# Nanobody mutations against an Erwinia LprI-like protein

The starting design is a nanobody (VHH) that cannot be placed on its target with any certainty. That target is a lysozyme inhibitor LprI-like N-terminal domain-containing protein from Erwinia, and the sequence shown may be just one domain of it.

Target: MKKYHLMVTFLFAMFVSGTWASAKDNNLPCMGFSHTVEVSACMFDLAESKKEAYTKEYKVYLGTITTKEERPYDKVVIANLVREARKNWDIYNEKECRAEASIYEEDSYGFNDKYNSCLIKHYDERIKYYRENKF

Starting design: EVQLVESGGGLVQPGGSLTLSCAASGFTVSDYYMAWYRQAPGKKRELVAAIDSKGVIYYMDSVKGRFTISRDNAKNSVYLQMNSLRAEDTAVYYCARLPFGPGGTRSWGQGTLVTVSS

A model of the two together, with the target as the first chain:
């Protein structure tokens, strides 16, 4: 621990915010709430919103395969594999995020926050994959 | 099938009291985090009070000391006792099952209107 937050304020509360800024992701809108239940409810809603975006992006991605007119490849084979990949990815996503959250009891705010934070990250990464990958 | 049915809303003068009720079916209220939310015209829905499966209670700051959340496990119901009502408490009040834990989903009732007219 360093000397004082007092001096930090003078020079720069220096980082007095270190505790609430350490390792956290300030990009998440839910971190502005002061009460645990508000944060946890917000985290769930954000994860659900990301799931919805992920589902919409998946449909666009699949559509670029099934409706392309100029493809020299078997669209049916590719589309079926993409559908199976999504099915398996949904299972992977649920299990991996449950594993990350299992350092907390399942009926706790800690579990909820960890689980949904993991889902948000994974959905964002999968959306990026769908947008960038070309056949 | 999960259902939440709110009742007890109405028109009340400032300083008055109302009791909101939430009858739940399709699940056991004591196994879940239950909450009351409200939505005033033109505003976002906000969390008012919550009670978790262990009986731990939360209140938003503006209602502390005026509102009391409770549940009756035998009736599978959740209540919000609202005292010292103010015009700013005017809103549609919703009962919710909070979705904490894996595989959880949030469920909402249809809402009950509370109007505090000055």
């Amino acid at each position: 621990m360093k000397k004082y937050h007092l001096m930090v304020t003078f020079l720069f509360a220096m980082f007095v915010s270190g505790t609430w800024a350490s390792a956290k992701d300030n990009n998440l809108p839910c971190m502005g709430f002061s009460h645990t239940v508000e944060v946890s409810a917000c985290m769930f809603d954000l994860a659900e919103s990301k799931k919805e975006a992920y589902t919409k992006e998946y449909k666009v991605y699949l559509g670029t395969i099934t409706t392309k007119e100029e493809r020299p490849y078997d669209k049916v084979v590719i589309a079926n594999l993409v559908r199976e990949a999504r099915k398996n990815w949904d299972i992977y996503n649920e299990k991996e995020c449950r594993a990350e959250a299992s350092i907390y009891e399942e009926d706790s705010y800690g579990f909820n926050d960890k689980y949904n934070s993991c889902l948000i990250k994974h959905y964002d990464e999968r959306i990026k994959y769908y947008r960038e990958n070309k056949f | 099938e999960v259902q939440l049915v709110e009742s007890g809303g109405g028109l009340v003068q400032p300083g008055g009291s109302l009791t909101l009720s939430c009858a739940a079916s399709g699940f056991t209220v004591s196994d879940y985090y239950m909450a009351w939310y409200r939505q005033a015209p033109g505003k976002k829905r906000e969390l008012v009070a919550a009670i978790d499966s262990k009986g731990v209670i939360y209140y938003m700051d503006s209602v502390k000391g005026r509102f009391t959340i409770s549940r009756d496990n035998a009736k599978n119901s959740v209540y919000l006792q609202m005292n010292s009502l103010r015009a700013e408490d005017t809103a549609v009040y919703y009962c919710a099952r909070l979705p904490f834990g894996p595989g959880g989903t949030r469920s909402w009732g249809q809402g009950t209107l509370v109007t505090v007219s000055s």

All structures and binding outcomes here are computer predictions, not measurements. Residues are numbered sequentially along each chain, not by an antibody scheme. Each design is made from and compared with the best one so far, called the parent.

## 1. Y33H

Binder Tyr33 lies in CDR1, the first binding loop, and has no assignable contacts in the uncertain starting complex. What does Y33H do?

The calculation rates the two designs about equally, and the parent stays. His33 hydrogen-bonds to the backbone of target Asp107 and rests against target Tyr109, but these contacts bring no clear advantage.

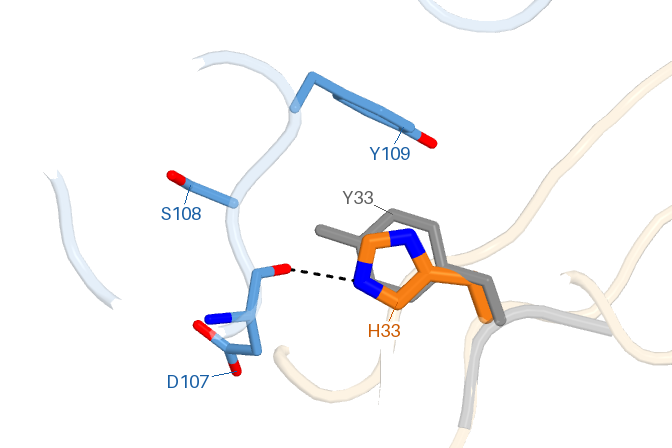
Y33H beside target Asp107, Ser108 and Tyr109, with the old side chain gray, the new one orange and target residues blue. Only one of the repeated predictions is pictured each time, with dashes for its possible hydrogen bonds; some don't hold up in repeat predictions, and the text doesn't count them.

## 2. R106A

Binder Arg106 sits in CDR3, its partners likewise unknown. How does R106A, which trims it to a methyl group, fare?

It is disfavored by the calculation, so Arg106 remains. The long, positive side chain may contribute something, but with neither design reliably placed, no contact explains the result.

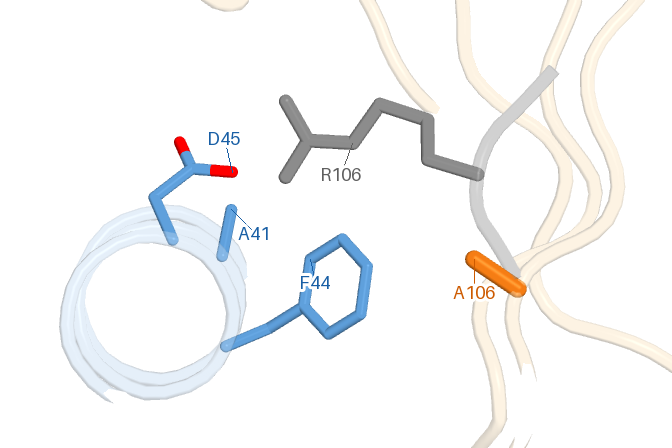
R106A with target Ala41, Phe44 and Asp45.

## 3. Y58Q

Binder Tyr58, in CDR2, also has no dependable contacts to go by. What follows when Y58Q exchanges its ring for a flexible amide?

The calculation strongly favors this design, which becomes the parent. Gln58 hydrogen-bonds to the target backbone at Thr36 and Val37 and to the side chains of target Thr36 and Tyr109, while lying against Val37. A slim amide that both donates and accepts hydrogen bonds probably suits these closely spaced polar groups and helps anchor the binder.

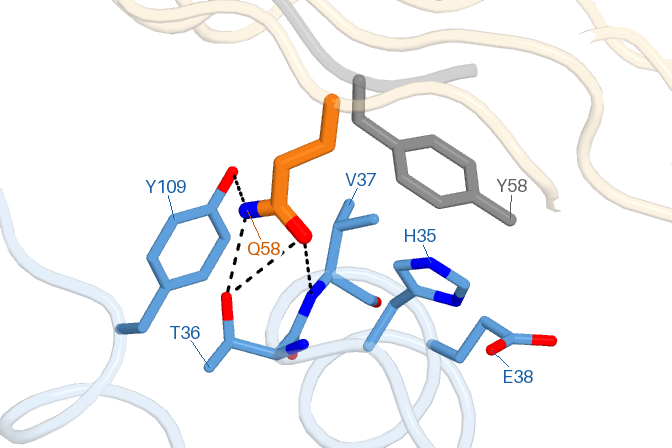
Y58Q among target His35, Thr36, Val37, Glu38 and Tyr109.

## 4. Y33R

In the new parent, binder Tyr33 hydrogen-bonds to the backbone of target Asp107 and Ser108 and leans on target Asp107 and Tyr109. How is the positive charge of Y33R received?

Arginine is strongly disfavored, and the parent stands. The complex no longer has a trustworthy arrangement. Despite the nearby aspartate, a long, charged side chain may be hard to accommodate beside target Tyr109.

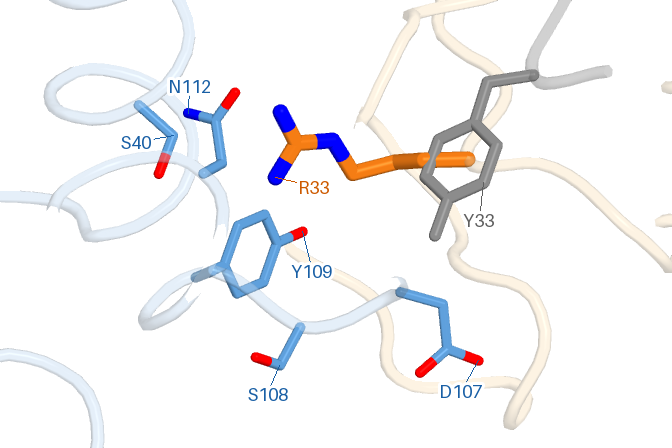
Y33R with target Ser40, Asp107, Ser108, Tyr109 and Asn112.

## 5. Y33L

The same binder tyrosine offers both hydrogen bonds to the target backbone and a nonpolar surface against target Tyr109. What happens with the purely nonpolar side chain of Y33L?

The calculation has no real preference, so Tyr33 stays. Leu33 keeps the contact with target Tyr109 but makes no hydrogen bonds to the target, suggesting that those of the tyrosine are dispensable.

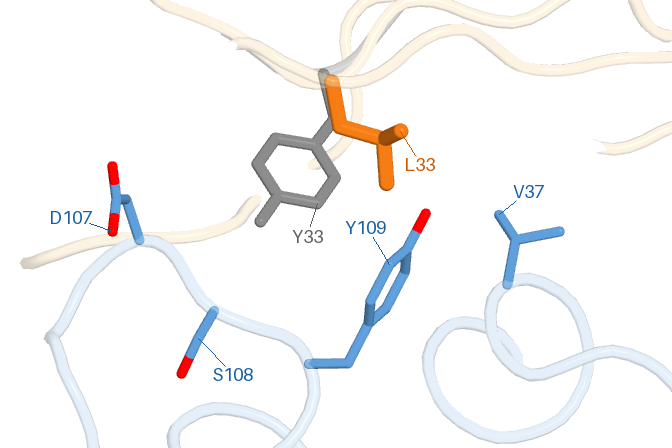
Y33L near target Val37, Asp107, Ser108 and Tyr109.

## 6. F100G

Binder Phe100, in CDR3, nestles against target Ser40, Ala41, Tyr109 and Asn112. What comes of removing its side chain with F100G?

The design is heavily disfavored and set aside, with no reliable placement on the target. The ring probably supplies important buried surface, and glycine may also loosen the loop.

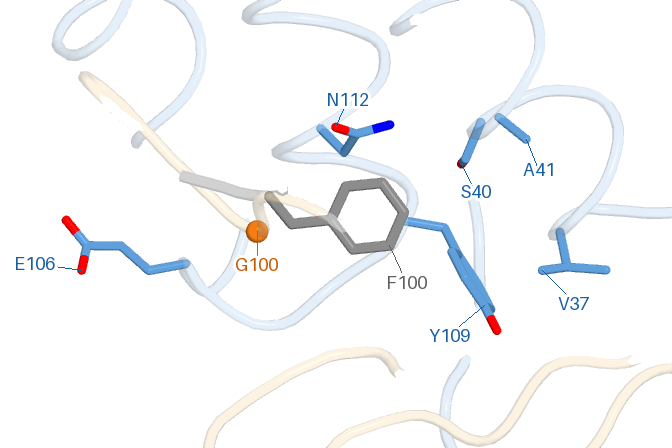
F100G with target residues including Ser40, Ala41, Tyr109 and Asn112.

## 7. R106G

In this parent, binder Arg106 forms a salt bridge with target Asp45. How does R106G compare?

The calculation disfavors it, and arginine is kept. Gly106 has no consistent target contact, and the binder sits differently. Since alanine also fell short here, the charge pair plausibly helps orient the binder.

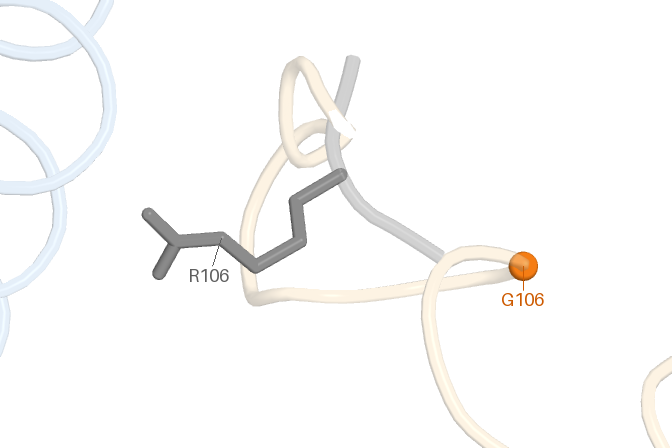
R106G, with the old binder laid onto the new pose and no target residue near enough to draw.

## 8. Y33F/L98V

Binder Tyr33 hydrogen-bonds to the backbone of target Asp107 and Ser108, while binder Leu98 in CDR3 only grazes target Val37. What does Y33F/L98V do by removing a hydroxyl and shortening the leucine?

Together the mutations are strongly disfavored, and neither is kept. The binder's position becomes uncertain. Leucine's acceptability at position 33 casts some suspicion on L98V, which might alter the support for CDR3, but this pair cannot separate the effects.

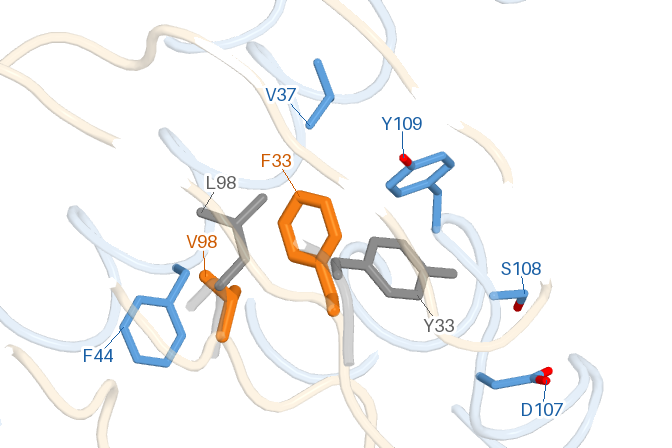
Y33F/L98V with target Val37, Phe44, Asp107, Ser108 and Tyr109.

## 9. Q58W

Binder Gln58 hydrogen-bonds with target Thr36, Val37 and Tyr109. What is the effect of placing a large indole ring there through Q58W?

Tryptophan is disfavored by a wide margin, leaving the parent in place. No convincing complex emerges. Like tyrosine, it is probably too bulky and unable to reproduce the amide's hydrogen bonds.

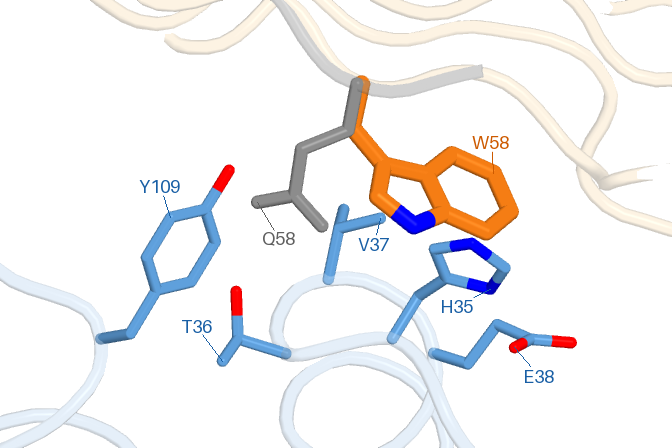
Q58W laid onto the parent's pose, with target His35, Thr36, Val37, Glu38 and Tyr109.

## 10. D52W/P102D

Binder Asp52 in CDR2 brushes target Tyr109, and binder Pro102 in CDR3 rests on target Glu106. How does D52W/P102D turn out?

The calculation strongly disfavors the pair, which is dropped, and cannot settle where the binder sits. Asp102 might be repelled by target Glu106, or Trp52 might crowd the interface, but neither mutation is tested alone.

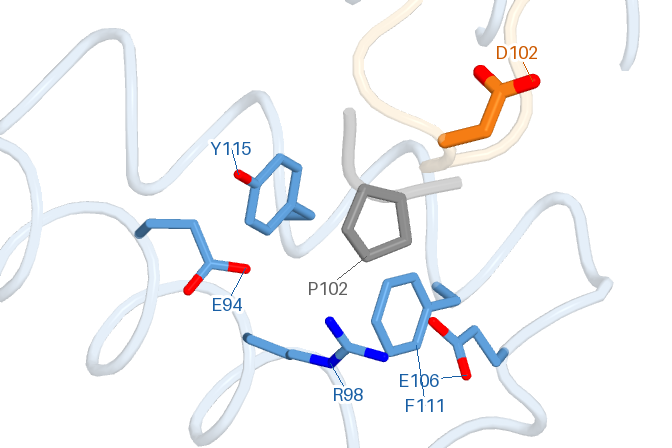
P102D laid onto the parent's pose, with target Glu94, Arg98, Glu106, Phe111 and Tyr115.

## 11. P99I

Binder Pro99 constrains the CDR3 backbone and lies against target Phe44. What does P99I bring?

This design is favored by the calculation and becomes the parent. Ile99 itself only skims target Phe44, but binder Phe100 now meets that ring. New hydrogen bonds join the backbones of binder Phe100 and Gly101 to target Asn116 and Asn112, respectively.

In exchange, binder Leu47, Ser53 and Phe100 lose their respective contacts with target Glu38, Asp107 and Tyr109. Removing proline probably lets the loop settle better against the target's helices.

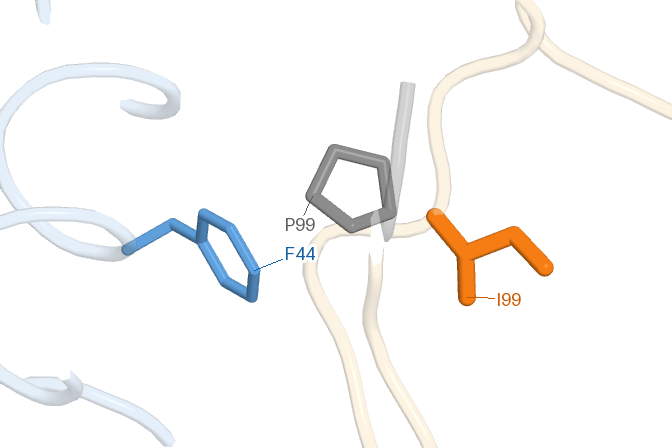
P99I beside target Phe44.

## 12. Y33L/I99N

Binder Tyr33 now hydrogen-bonds to the backbone of target Asp107 and Tyr109 and leans on the latter, while binder Ile99 just reaches target Phe44. Where does Y33L/I99N rank?

The calculation favors it, and both mutations carry forward. Leu33 lightly contacts target Val37 and Tyr109, Asn99 stays at the edge of target Phe44, and binder Gly101 loses its hydrogen bond to target Asn112. These contacts do not explain the gain. Y33L alone made little difference earlier, which hints at a role for Asn99, but that was in another parent.

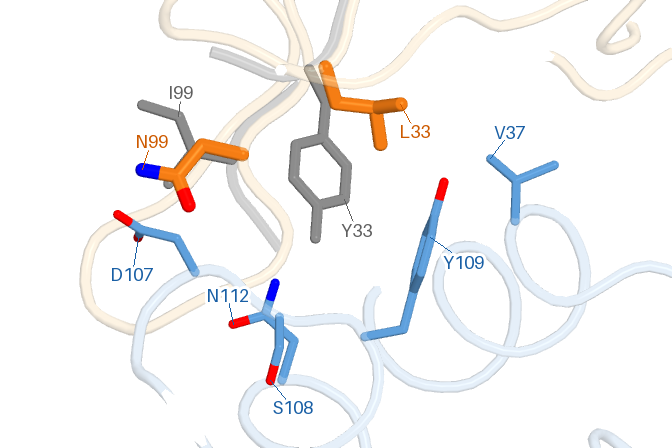
Y33L/I99N with target Val37, Asp107, Ser108, Tyr109 and Asn112.

## 13. P102Y

Binder Pro102 now fits against target Arg98, Phe111 and Tyr115. How does the aromatic ring of P102Y do in this company?

It is disfavored, so proline stays. Tyr102 hydrogen-bonds to target Glu94 and lies against target Glu94, Arg98 and Tyr115, but no longer against Phe111. The added bond apparently does not make up for proline's compact fit or its restraint of the loop.

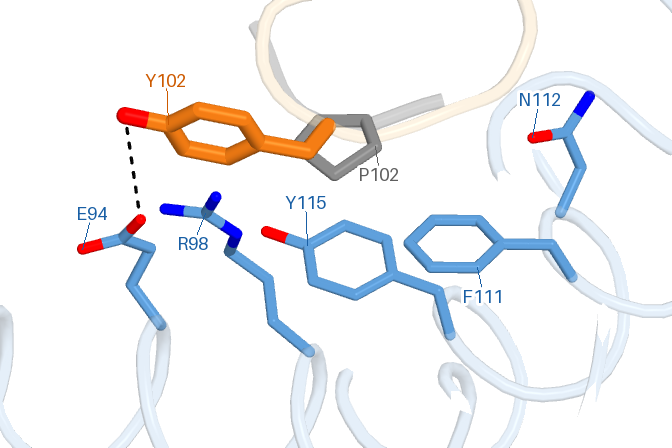
P102Y among target Glu94, Arg98, Phe111, Asn112 and Tyr115.

## 14. L33G/T105Y

Binder Leu33 makes glancing contact with target Val37 and Tyr109, as binder Thr105 in CDR3 does with target Phe44. What results from L33G/T105Y?

The calculation heavily disfavors this design, and the parent is retained. Gly33 has no lasting target contact, and Tyr105 still only brushes target Phe44. Such small contact changes hardly explain so large a drop. Glycine may leave a cavity, or tyrosine may disturb CDR3.

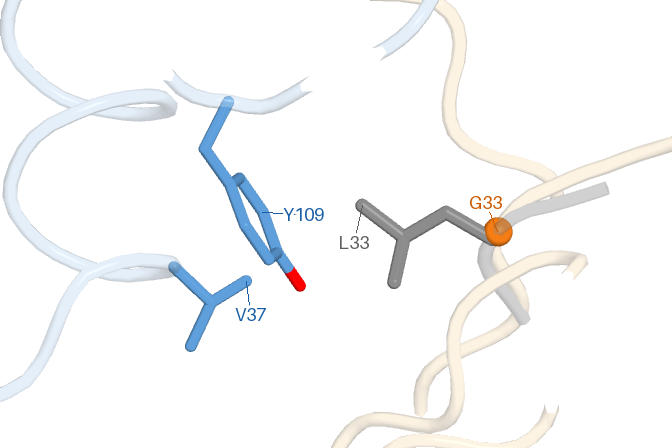
L33G near target Val37 and Tyr109.

## 15. G101Y

Binder Gly101, in CDR3, is in faint contact with target Phe44, Asn112 and Tyr115. What happens when G101Y gives it a large side chain?

The mutation is disfavored by the calculation and is not kept. Tyr101 hydrogen-bonds to target Arg98 and Glu106 and presses on target Phe111 and Tyr115. However, binder Pro102 trades target Arg98 and Phe111 for Asn116 and Leu119, and binder Phe100 loses its contact with target Asn112. The tyrosine seems to gain its contacts at its neighbors' expense.

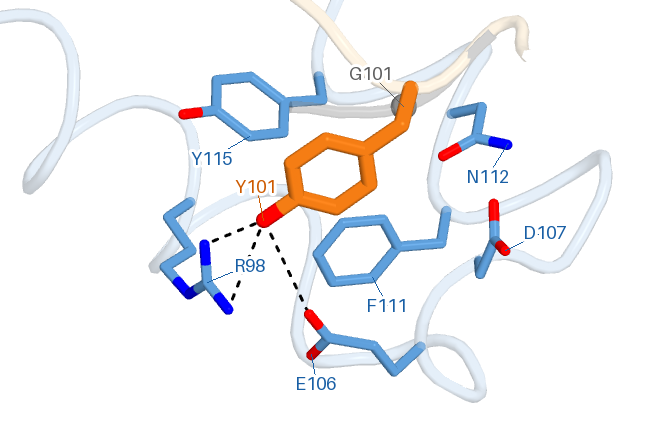
G101Y with target residues including Arg98, Glu106, Phe111 and Tyr115.

## 16. L33F/Q58W

Binder Leu33 sits at the fringe of target Val37 and Tyr109, and binder Gln58 hydrogen-bonds to both of them and to target Thr36. How does L33F/Q58W, with two added aromatics, compare?

It is strongly disfavored, and the parent stays. Phe33 rests on target Tyr109, and Trp58 lies across target His35, Val37 and Glu38 without glutamine's hydrogen bonds. Binder Tyr59 loses its backbone hydrogen bond to target His35, and binder Met60 parts from target His35 and Glu38. Q58W is the likelier cause given its earlier result alone, though L33F may contribute.

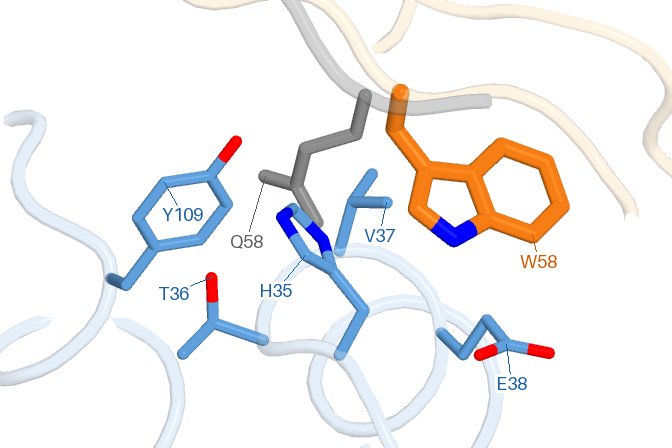
Q58W beside target His35, Thr36, Val37, Glu38 and Tyr109.

## 17. F100H

Binder Phe100 sits against target Ser40, Ala41, Phe44 and Asn112, with its backbone hydrogen-bonded to target Asn116. What does the smaller, more polar ring of F100H do?

The calculation strongly disfavors histidine, so phenylalanine remains. The binder loses its well-defined placement, as it did with glycine here. Both results suggest that this patch needs a sizable hydrophobic side chain.

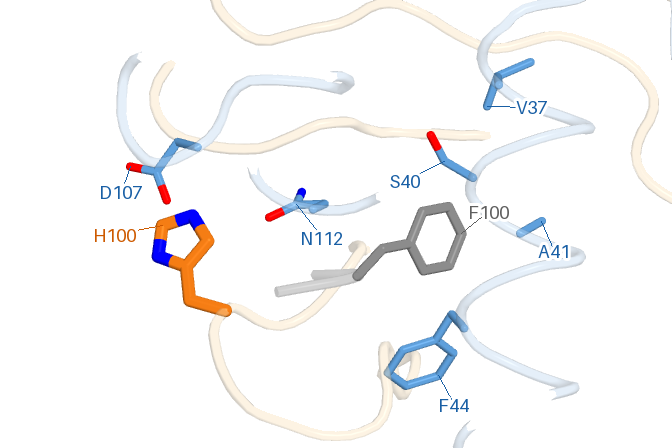
F100H laid onto the parent's pose, with target residues including Ser40, Ala41, Phe44 and Asn112.

## What this target wants from a binder

The best of the series is design 12, which differs from the start by Y33L/Y58Q/P99N. It is strongly favored over the start, and its interface is predicted with confidence.

Final design: EVQLVESGGGLVQPGGSLTLSCAASGFTVSDYLMAWYRQAPGKKRELVAAIDSKGVIQYMDSVKGRFTISRDNAKNSVYLQMNSLRAEDTAVYYCARLNFGPGGTRSWGQGTLVTVSS

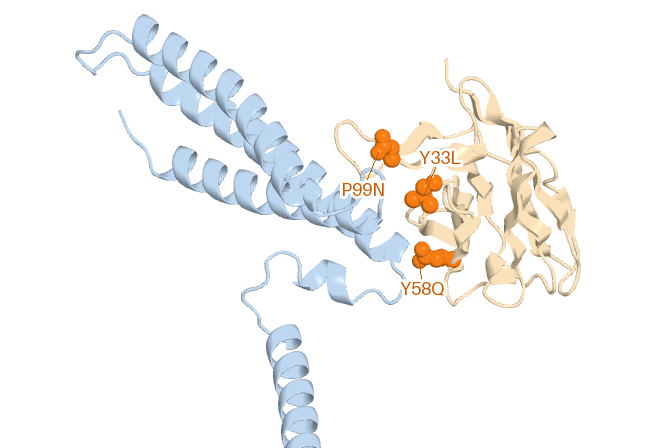
The whole final complex, with the target pale blue, the binder pale orange and side chains that differ from the start as orange spheres.

The predictions favor two main anchors on the binder. One is a slim amide at position 58, hydrogen-bonded to target Thr36, Val37 and Tyr109. Around it, binder Leu47 and Ala50 cover target Val37, binder Met60 meets target His35 and Glu38, and binder Asp61 and the Tyr59 backbone hydrogen-bond to that histidine. The other is a hydrophobic phenyl ring at position 100, seated against target Ser40, Ala41, Phe44 and Asn112.

Elsewhere in CDR3, the predictions prefer a replacement for proline at 99, glycine at 101, compact proline at 102 and a positive arginine at 106 facing target Asp45. Binder Lys54 forms another modelled salt bridge, with target Glu105, though no mutation tests it. Binder position 33 accepts an uncharged side chain of some size, such as leucine, and appears not to need hydrogen bonds.

The predictions argue against large aromatics at binder position 58, glycine or histidine at 100, arginine at 33 and removal of the Arg106 side chain. They also disfavor tyrosine at 101 or 102, where new hydrogen bonds come with the loss of existing contacts.